User: The target is UPF0235 protein CJA_0091 from Cellvibrio japonicus: MVGQAGHYRWQGEDLILHCQLQPKASGDDIVGVHGDRLKIRITAPPVDGKANEYLIKWLSKQFRVPKGNIKILQGELGRHKTLGIHAPRHLPEEAHICFPK
The starting binder is this antibody Fv: VH: QVQLQQSGPRLVRPSQTLSLTCAISGDSVSRGFIAWSWIRQSPSRGLEWLGRTFFGSYPYNDYAVSVKSRITVNPDTSRNQFTLQLNSVTPEDTALYYCARDGDDEDAWFDSYFEYWGQGTLVTVSS VL: QSALTQPASVSGSPGQSITISCTGTSSDVGNDNLVNWYQQHPDKAPKVLLYEDSKRASGVSSRFSGSKSGNTASLTISGLQAEDQADYHCSSPDKNLGVVFGGGTKLTVL

In silico complex, binder last:
Amino acid sequence: MVGQAGHYRWQGEDLILHCQLQPKASGDDIVGVHGDRLKIRITAPPVDGKANEYLIKWLSKQFRVPKGNIKILQGELGRHKTLGIHAPRHLPEEAHICFPK
Amino acid sequence: QVQLQQSGPRLVRPSQTLSLTCAISGDSVSRGFIAWSWIRQSPSRGLEWLGRTFFGSYPYNDYAVSVKSRITVNPDTSRNQFTLQLNSVTPEDTALYYCARDGDDEDAWFDSYFEYWGQGTLVTVSS
Amino acid sequence: QSALTQPASVSGSPGQSITISCTGTSSDVGNDNLVNWYQQHPDKAPKVLLYEDSKRASGVSSRFSGSKSGNTASLTISGLQAEDQADYHCSSPDKNLGVVFGGGTKLTVL
Repeated sequence: MVGQAGHYRWQGEDLILHCQLQPKASGDDIVGVHGDRLKIRITAPPVDGKANEYLIKWLSKQFRVPKGNIKILQGELGRHKTLGIHAPRHLPEEAHICFPK
Repeated sequence: QVQLQQSGPRLVRPSQTLSLTCAISGDSVSRGFIAWSWIRQSPSRGLEWLGRTFFGSYPYNDYAVSVKSRITVNPDTSRNQFTLQLNSVTPEDTALYYCARDGDDEDAWFDSYFEYWGQGTLVTVSS
Repeated sequence: QSALTQPASVSGSPGQSITISCTGTSSDVGNDNLVNWYQQHPDKAPKVLLYEDSKRASGVSSRFSGSKSGNTASLTISGLQAEDQADYHCSSPDKNLGVVFGGGTKLTVL
């Protein structure tokens, strides 16, 4: 529905994120909402899945979940990715995400 | 510098509630991104994680499946401590109980990283 | 028993290397989770030894090393010394946000 922000939705305890990734950045950060995607910068190069591994570990710290609770659902090879995060303990302010209820 | 000091009764009757307290110095029970856990140890089962309390923007408690129906872990921000309540105890709950800080304050959230432990409290459940 | 399987005991002579295994399931170690190791001397609380599979805690000798493959993590102690005689425990988060420990391994230095 329109009332749900375009860059995320909840599926039970799972947070589904629609992201735009900028690898080889000068720093790691959540930039903010750009259209219907959350823009994320990471320092890792976009080589041989290393950017994905780096992204998952970095996001696990930002959302306070075990690394294994983050999965790439779509867009494994591209800069537009859909991620699943199971049971996040923290929602970074820059992500503009609200807990359900 | 971080110290965890445990207190509470060492003998509890079956069917009663086991209650323990862990007082924190050098850190804060309400500090975000850190959790506070209870862990027990017995010769037959070894180390067994019981549960945690996480005081953040959106507080959570996580409990081990084996005790989930009987356990409560609560923070007490005014006294900078957290508590364990385990209801309806049996002799199987006899163990050495520890509190522990869950996580680290630098660069990292760490899964099951227990750097600081209380001194331990041997609780006997017996008539 | 515990969710993670460790040998009950391991022994070695001073100067030797020994390895302690820690085998879990797809819900814990096999869920791409990071494994920690603890050393426990008699009548003492456990002390963190390794974290994130292989990183040494502050003040821990380089004789202690760790690895992980699939469902199994390993702790290796090289140059075994008398003070290494202790119990060793592994731990992992599980996918349901709990923590599981191994049953513990008693290391005897002969």
How does it sit on the target?

Expert: Every structure here is computed, and every effect comes from comparing predicted interfaces, not from measurement. Numbering runs sequentially along each chain, without an antibody scheme.

The Fv faces a surface rich in lysine and arginine. Heavy-chain F33 rests against target R64 and H90, heavy-chain Y58 against target F99, and heavy-chain Y60 against target R89, which also forms a salt bridge with heavy-chain D62. Light-chain P93 and L97 cover target P66, the leucine also reaching target A87, while light-chain N31 meets target G68. Light-chain D32 and E52 pair with target K67 and K57 respectively, though light-chain K55 puts a like charge near the latter.

User: Imagine a first step with two swaps, heavy-chain R31→S and light-chain L97→H. How does affinity compare?

Expert: Predicted affinity is higher, and both swaps enter the working design. In CDR-L3, H97 trades the leucine's packing for contact with target V65 and R89, and hydrogen-bonds to the backbone of target A87, which a leucine side chain cannot do. Heavy-chain F110 gains target K61, while heavy-chain F33 eases off target R64. Heavy-chain position 31 has no lasting contact either way, so histidine is the likelier contributor, though the pair is never separated.

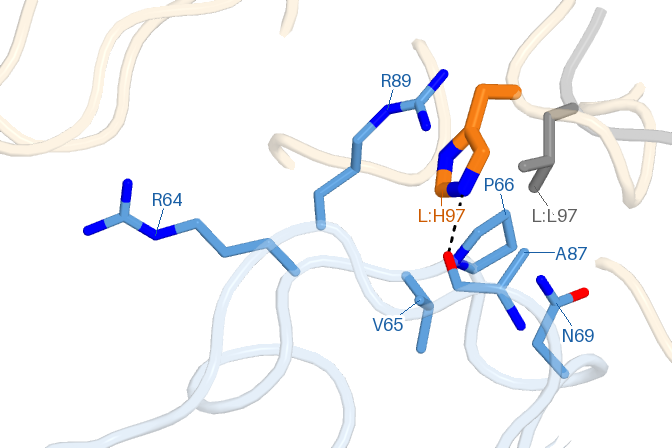
Light-chain L97→H, with the old side chain gray, the new one orange, and target residues including V65, A87 and R89 blue. Dashes in these pictures mark polar contacts in a single prediction; the text follows the consensus of the predictions, so the two can differ.

User: Does heavy-chain F54→N with light-chain N33→V favor or disfavor binding?

Expert: The pair strongly disfavors predicted binding. In the working design, heavy-chain F54 lies against target R64, and light-chain N33 hydrogen-bonds to the backbone of target G68. The variant cannot be placed reliably. Losing either the aromatic face or the polar amide could be responsible.

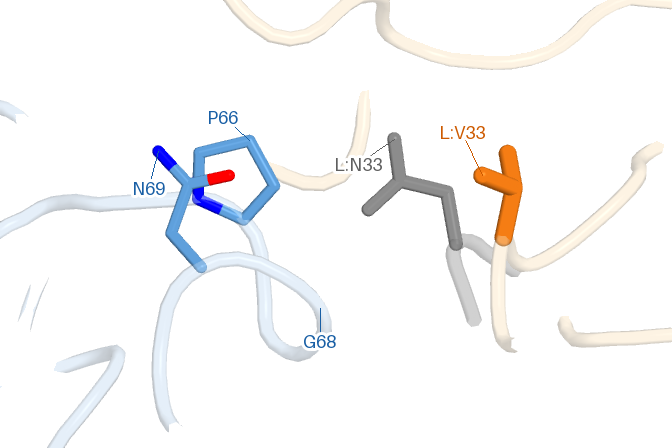
Light-chain N33→V, overlaid on the earlier pose near target P66, G68 and N69.

User: Assume heavy-chain Y58→Q and Y60→Q are introduced. Is binding predicted to drop?

Expert: Yes, sharply. These CDR-H2 tyrosines rest on target H90 and R89 respectively. Of the glutamines, Q58 finds no stable partner and Q60 only grazes target R89, while heavy-chain F54 loses target R64. Glutamine probably lacks the broad, flat surface needed at one or both positions.

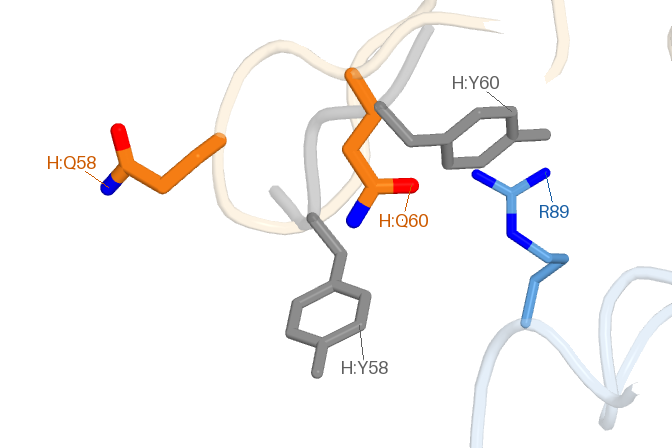
Heavy-chain Y58→Q and Y60→Q beside target R89.

User: Picture a version differing only by heavy-chain F110→V and light-chain N31→D. What happens to affinity?

Expert: It is predicted to be far lower. Heavy-chain F110, in CDR-H3, sits against target S60, K61 and V65, while light-chain N31, in CDR-L1, hydrogen-bonds to target N69 and the backbone of target G68. No dependable pose emerges after the swaps. Valine has less reach and aspartate lacks the amide's hydrogen-bond donor, so either may contribute.

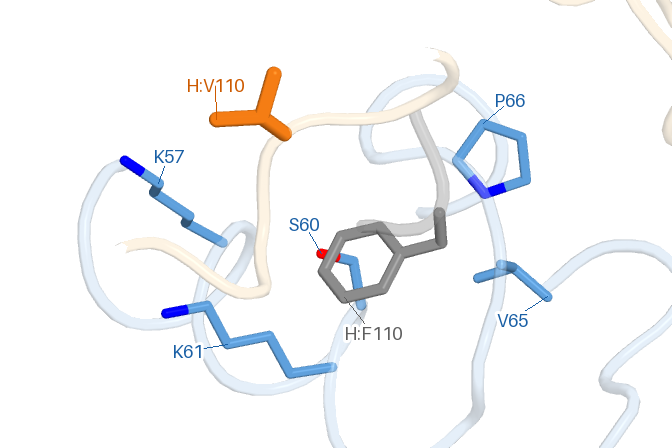
Heavy-chain F110→V, overlaid on the earlier pose near target S60, K61 and V65.

User: Comment on whether heavy-chain Y58→H alone favors binding.

Expert: It is predicted neither to favor nor to disfavor it, so the working design keeps tyrosine. Contact with target H90 disappears, but heavy-chain Y60 gains a hydrogen bond to the backbone of target R89, and heavy-chain F33 replaces heavy-chain F54 against target R64. The tyrosine's own contact looks dispensable.

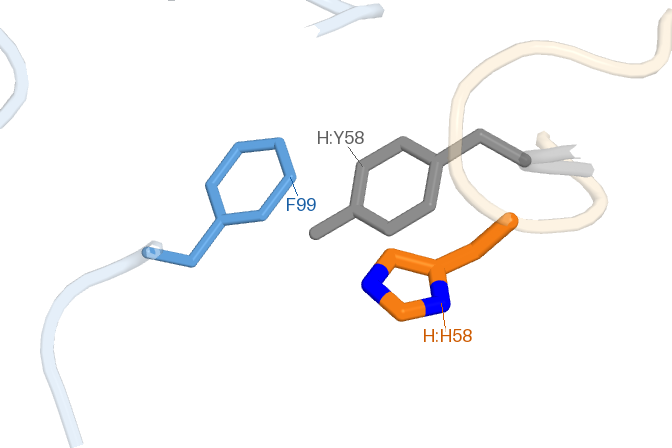
Heavy-chain Y58→H with target F99.

User: Suppose the next step is heavy-chain Y60→K with F110→M. Is binding expected to fall?

Expert: Yes, a steep fall is expected, and the variant has no trustworthy pose. Lysine puts a positive charge where tyrosine lies on target R89, and flexible methionine replaces the ring against target S60, K61 and V65. Repulsion and poorer packing are both plausible, but this step cannot separate them.

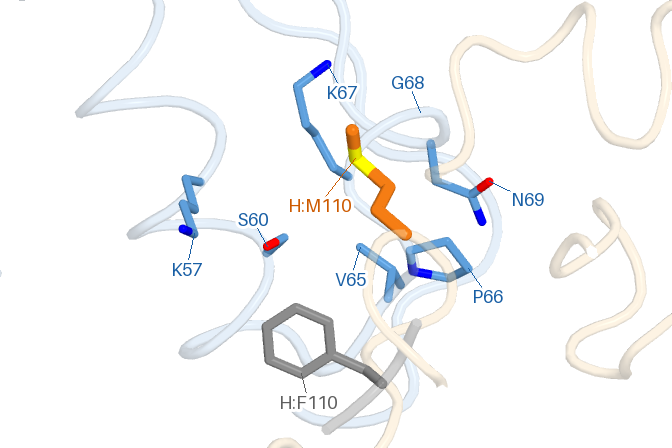
Heavy-chain F110→M, overlaid on the earlier pose near target S60, V65 and P66.

User: If the only difference is heavy-chain D111→V, how does affinity compare?

Expert: Computed affinity is lower than the working design's. This CDR-H3 aspartate only brushes target P66 and K67, and valine holds no contact. Elsewhere, light-chain N31 loses its bond to the backbone of target G68, and light-chain K95 leaves target H86. The aspartate may suit the nearby positive charge or help position neighboring loops.

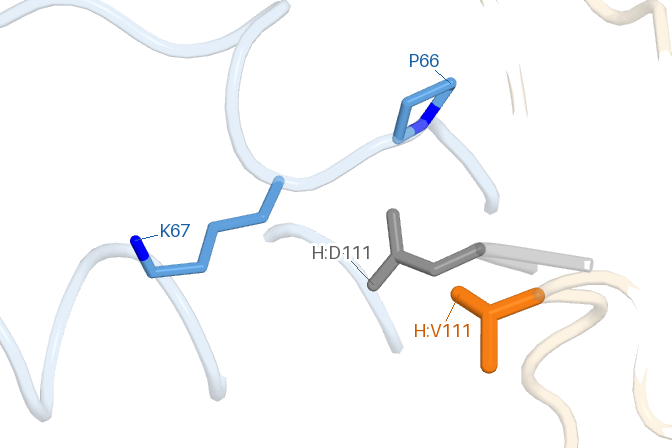
Heavy-chain D111→V near target P66 and K67.

User: Do light-chain N31→G and A57→P together help or hinder binding?

Expert: They are predicted to hinder it. Glycine just skims target G68, without asparagine's hydrogen bonds to that residue and target N69. Light-chain position 57, in CDR-L2, has no persistent contact before or after. The missing amide is the simpler explanation, although proline could alter its own loop.

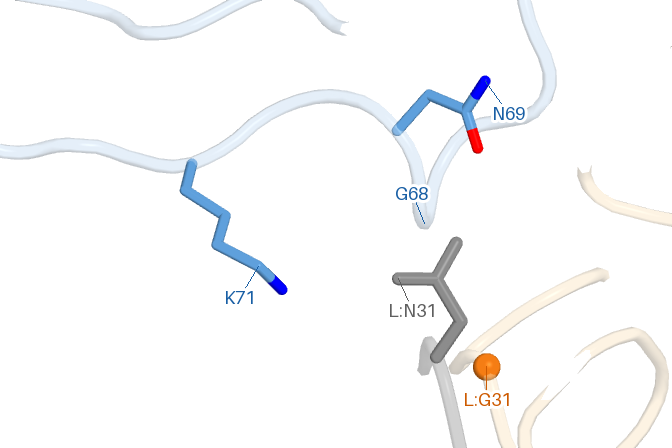
Light-chain N31→G near target G68, N69 and K71.

User: With heavy-chain F54→I and light-chain N31→P in place, does predicted binding drop?

Expert: Yes, the predicted drop is large, and the placement becomes uncertain. The swaps remove the ring that meets target R64 and the amide that bonds to target G68 and N69. Proline also restricts the backbone and may distort CDR-L1, but neither swap can take the blame alone.

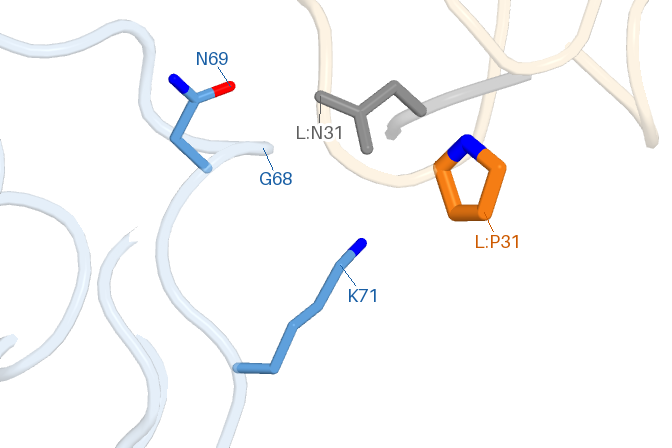
Light-chain N31→P, overlaid on the earlier pose near target G68, N69 and K71.

User: Imagine changing only heavy-chain D107→W. Where does affinity land?

Expert: Modelled affinity is roughly unchanged, and the swap is not kept. This CDR-H3 position gives up a salt bridge with target K57 and leans on target K61 instead, while heavy-chain F110 loses its contact with that same lysine. The gains and losses seem to cancel.

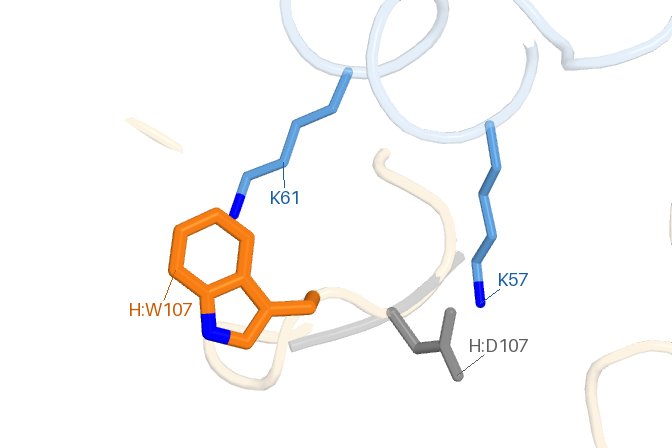
Heavy-chain D107→W with target K57 and K61.

User: Is heavy-chain F33→H with Y60→R favorable or unfavorable?

Expert: It is predicted to be very unfavorable, leaving no credible pose. Heavy-chain F33, in CDR-H1, has only a glancing contact with target R64, whereas heavy-chain Y60 lies against target R89. An arginine facing another arginine is a reasonable suspect, though the histidine may matter too.

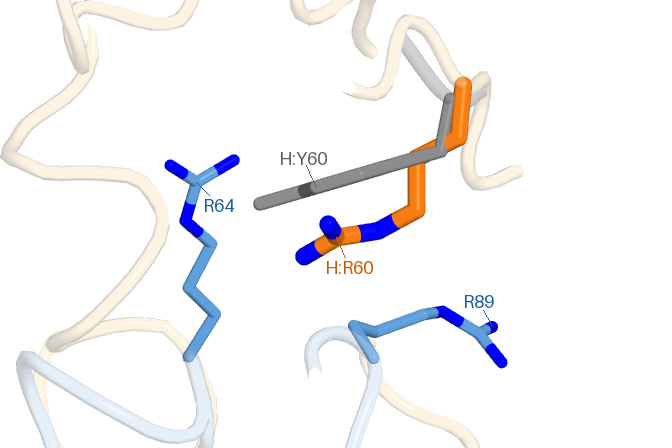
Heavy-chain Y60→R, overlaid on the earlier pose near target R64 and R89.

User: Assume light-chain H97→Y is made. Is binding predicted to weaken?

Expert: Yes, it is predicted to weaken. Tyrosine keeps histidine's contacts with target V65, A87 and R89, adding target P66 and a hydrogen bond to the backbone of target R64. The backbone of light-chain D32 also gains a bond to target K67. However, heavy-chain F54 comes off target R64 and light-chain P93 off target P66, suggesting that the larger ring gains its contacts at the expense of others.

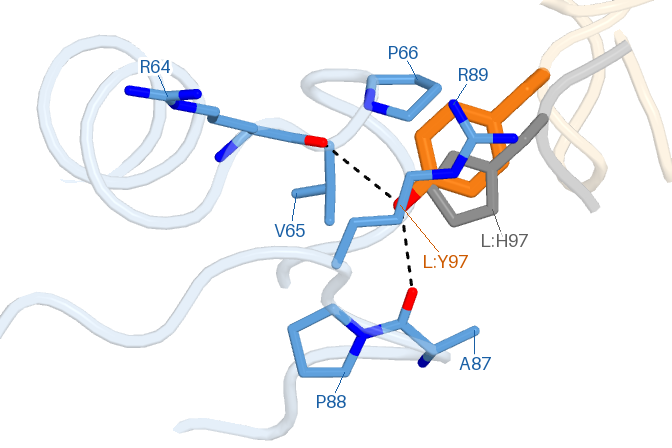
Light-chain H97→Y among target R64, V65, P66, A87 and R89.

User: How does a version with just heavy-chain Y58→L compare in affinity?

Expert: Predicted affinity is comparable, and the working design stands. Leucine gives up target H90 and lightly brushes target R89 and F99. Heavy-chain Y60 gains a bond to the backbone of target R89, while light-chain K95 loses target H86. With histidine and leucine both tolerated here, the earlier double glutamine loss more likely stems from heavy-chain position 60.

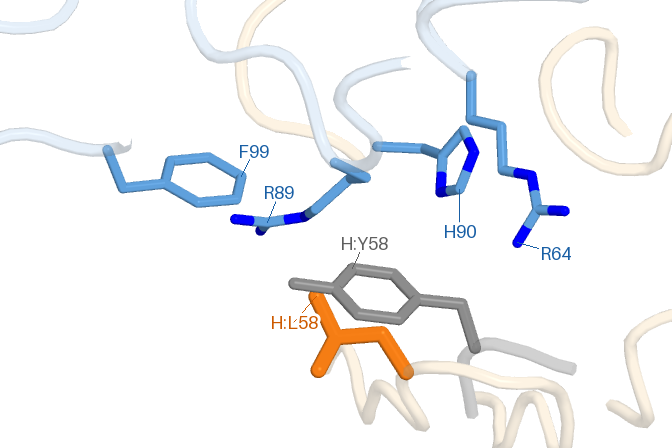
Heavy-chain Y58→L near target R89, H90 and F99.

User: Comment on the effect of heavy-chain S57→F with light-chain D32→F on binding.

Expert: This step heavily disfavors modelled binding. Heavy-chain S57 has no regular target partner, while light-chain D32 forms a salt bridge with target K71 in the working design. The variant's pose is too uncertain to read, so the lost charge pair and the added bulk both remain possible causes.

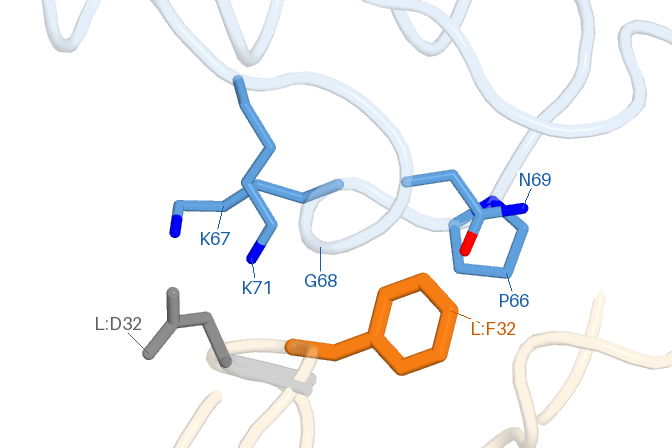
Light-chain D32→F, overlaid on the earlier pose near target K67, G68 and K71.

User: Suppose light-chain P93→I is introduced. Is a drop expected?

Expert: Yes, a large drop is predicted from this swap alone. The CDR-L3 proline nestles against target P66, and with isoleucine no reliable pose appears. Since isoleucine is also nonpolar, proline's compact ring or its hold on the loop's shape is probably what counts.

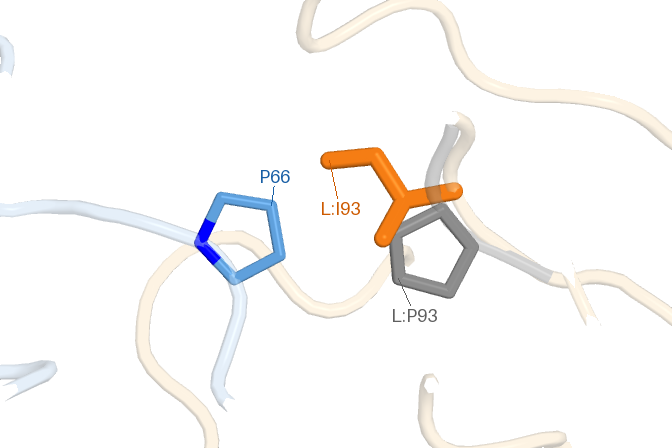
Light-chain P93→I beside target P66.

User: Consider a binder differing only by light-chain N31→L. How does its affinity compare?

Expert: Expected affinity is far lower, with no well-defined placement. Leucine is close to asparagine in size, but its side chain cannot hydrogen-bond to target G68 or N69. This swap isolates the position and, in line with the aspartate, glycine and proline variants, suggests that the amide matters.

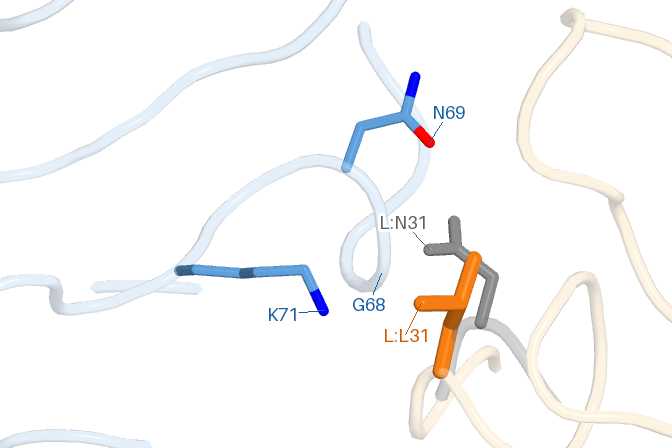
Light-chain N31→L near target G68, N69 and K71.

User: Does heavy-chain D107→S favor or disfavor binding?

Expert: It favors predicted binding and joins the working design. Serine drops the salt bridge with target K57 and merely grazes target K61, but heavy-chain W109 gains packing against target I56 and K57, and heavy-chain F33 against target K61. Target K57 also parts from both light-chain E52 and the like-charged light-chain K55, and light-chain N31 loses its bond to the backbone of target G68. A small residue may let the nearby aromatics settle on the target helix, a benefit not seen with bulky tryptophan at this position.

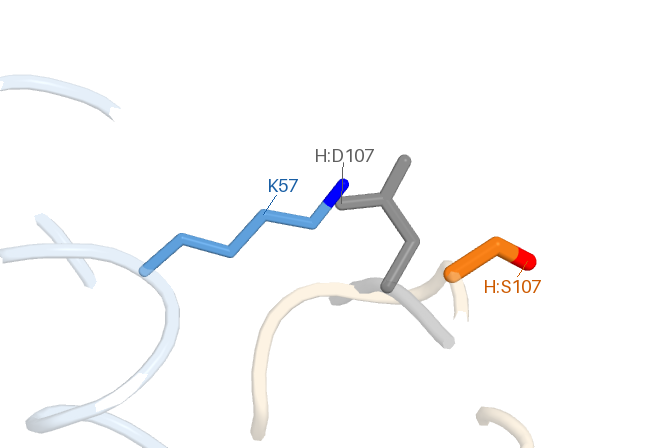
Heavy-chain D107→S with target K57.

User: Assume heavy-chain W109→D and light-chain D32→T are introduced. Is binding predicted to decline?

Expert: Yes, markedly, and the Fv adopts a different pose. Heavy-chain W109 spans target E53, I56, K57 and K67, whereas aspartate scarcely reaches target K61. Light-chain D32 has only faint contact with target K67 and G68, which threonine loses. Removing the broad indole ring is the likelier cause, although the second swap and the changed pose leave doubt.

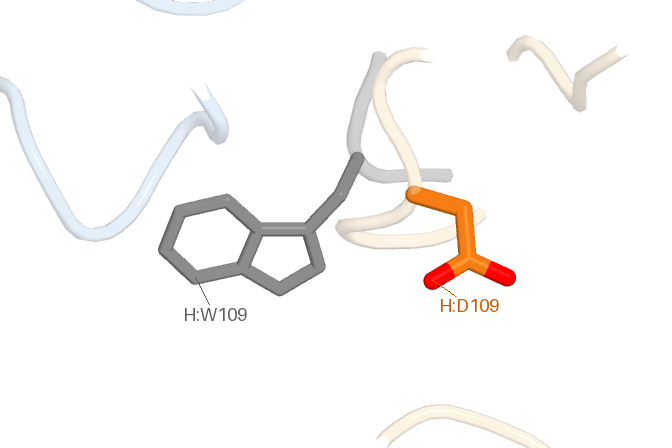
Heavy-chain W109→D, with the old binder overlaid on the new pose.

User: Which design ranks best overall?

Expert: It is the one carrying heavy-chain R31→S and D107→S with light-chain L97→H: VH: QVQLQQSGPRLVRPSQTLSLTCAISGDSVSSGFIAWSWIRQSPSRGLEWLGRTFFGSYPYNDYAVSVKSRITVNPDTSRNQFTLQLNSVTPEDTALYYCARDGDDESAWFDSYFEYWGQGTLVTVSS VL: QSALTQPASVSGSPGQSITISCTGTSSDVGNDNLVNWYQQHPDKAPKVLLYEDSKRASGVSSRFSGSKSGNTASLTISGLQAEDQADYHCSSPDKNHGVVFGGGTKLTVL

It is predicted to bind far better than the start, with moderate confidence in its modelled interface.

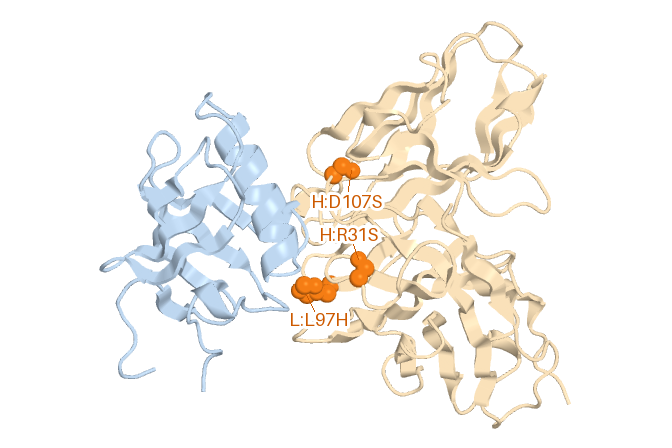
The whole final complex, with the target pale blue, the binder pale orange, and side chains that differ from the start as orange spheres.

User: What does this target want from a binder?

Expert: The predictions favor aromatic faces against its helix and long basic side chains. Heavy-chain W109 covers target I56 and K57, and heavy-chain F110 covers target S60, K61, R64 and V65. Heavy-chain F54 and Y60 meet target R64 and R89 respectively, with heavy-chain D62 pairing with the latter. The case for each of these rings rests on paired swaps.

Single swaps give firmer support for an amide at light-chain 31 beside target G68 and N69, proline at light-chain 93 against target P66, and histidine over tyrosine at light-chain 97 by target A87. Acidic residues are not uniformly preferred, despite the basic surface: aspartate outranks valine at heavy-chain 111, yet small, neutral serine outranks aspartate at heavy-chain 107. Heavy-chain 58 tolerates histidine or leucine.

The predictions argue against stripping the central aromatic rings, placing positive charge opposite target R89, or replacing the hydrogen-bonding side chains near target G68 with nonpolar ones.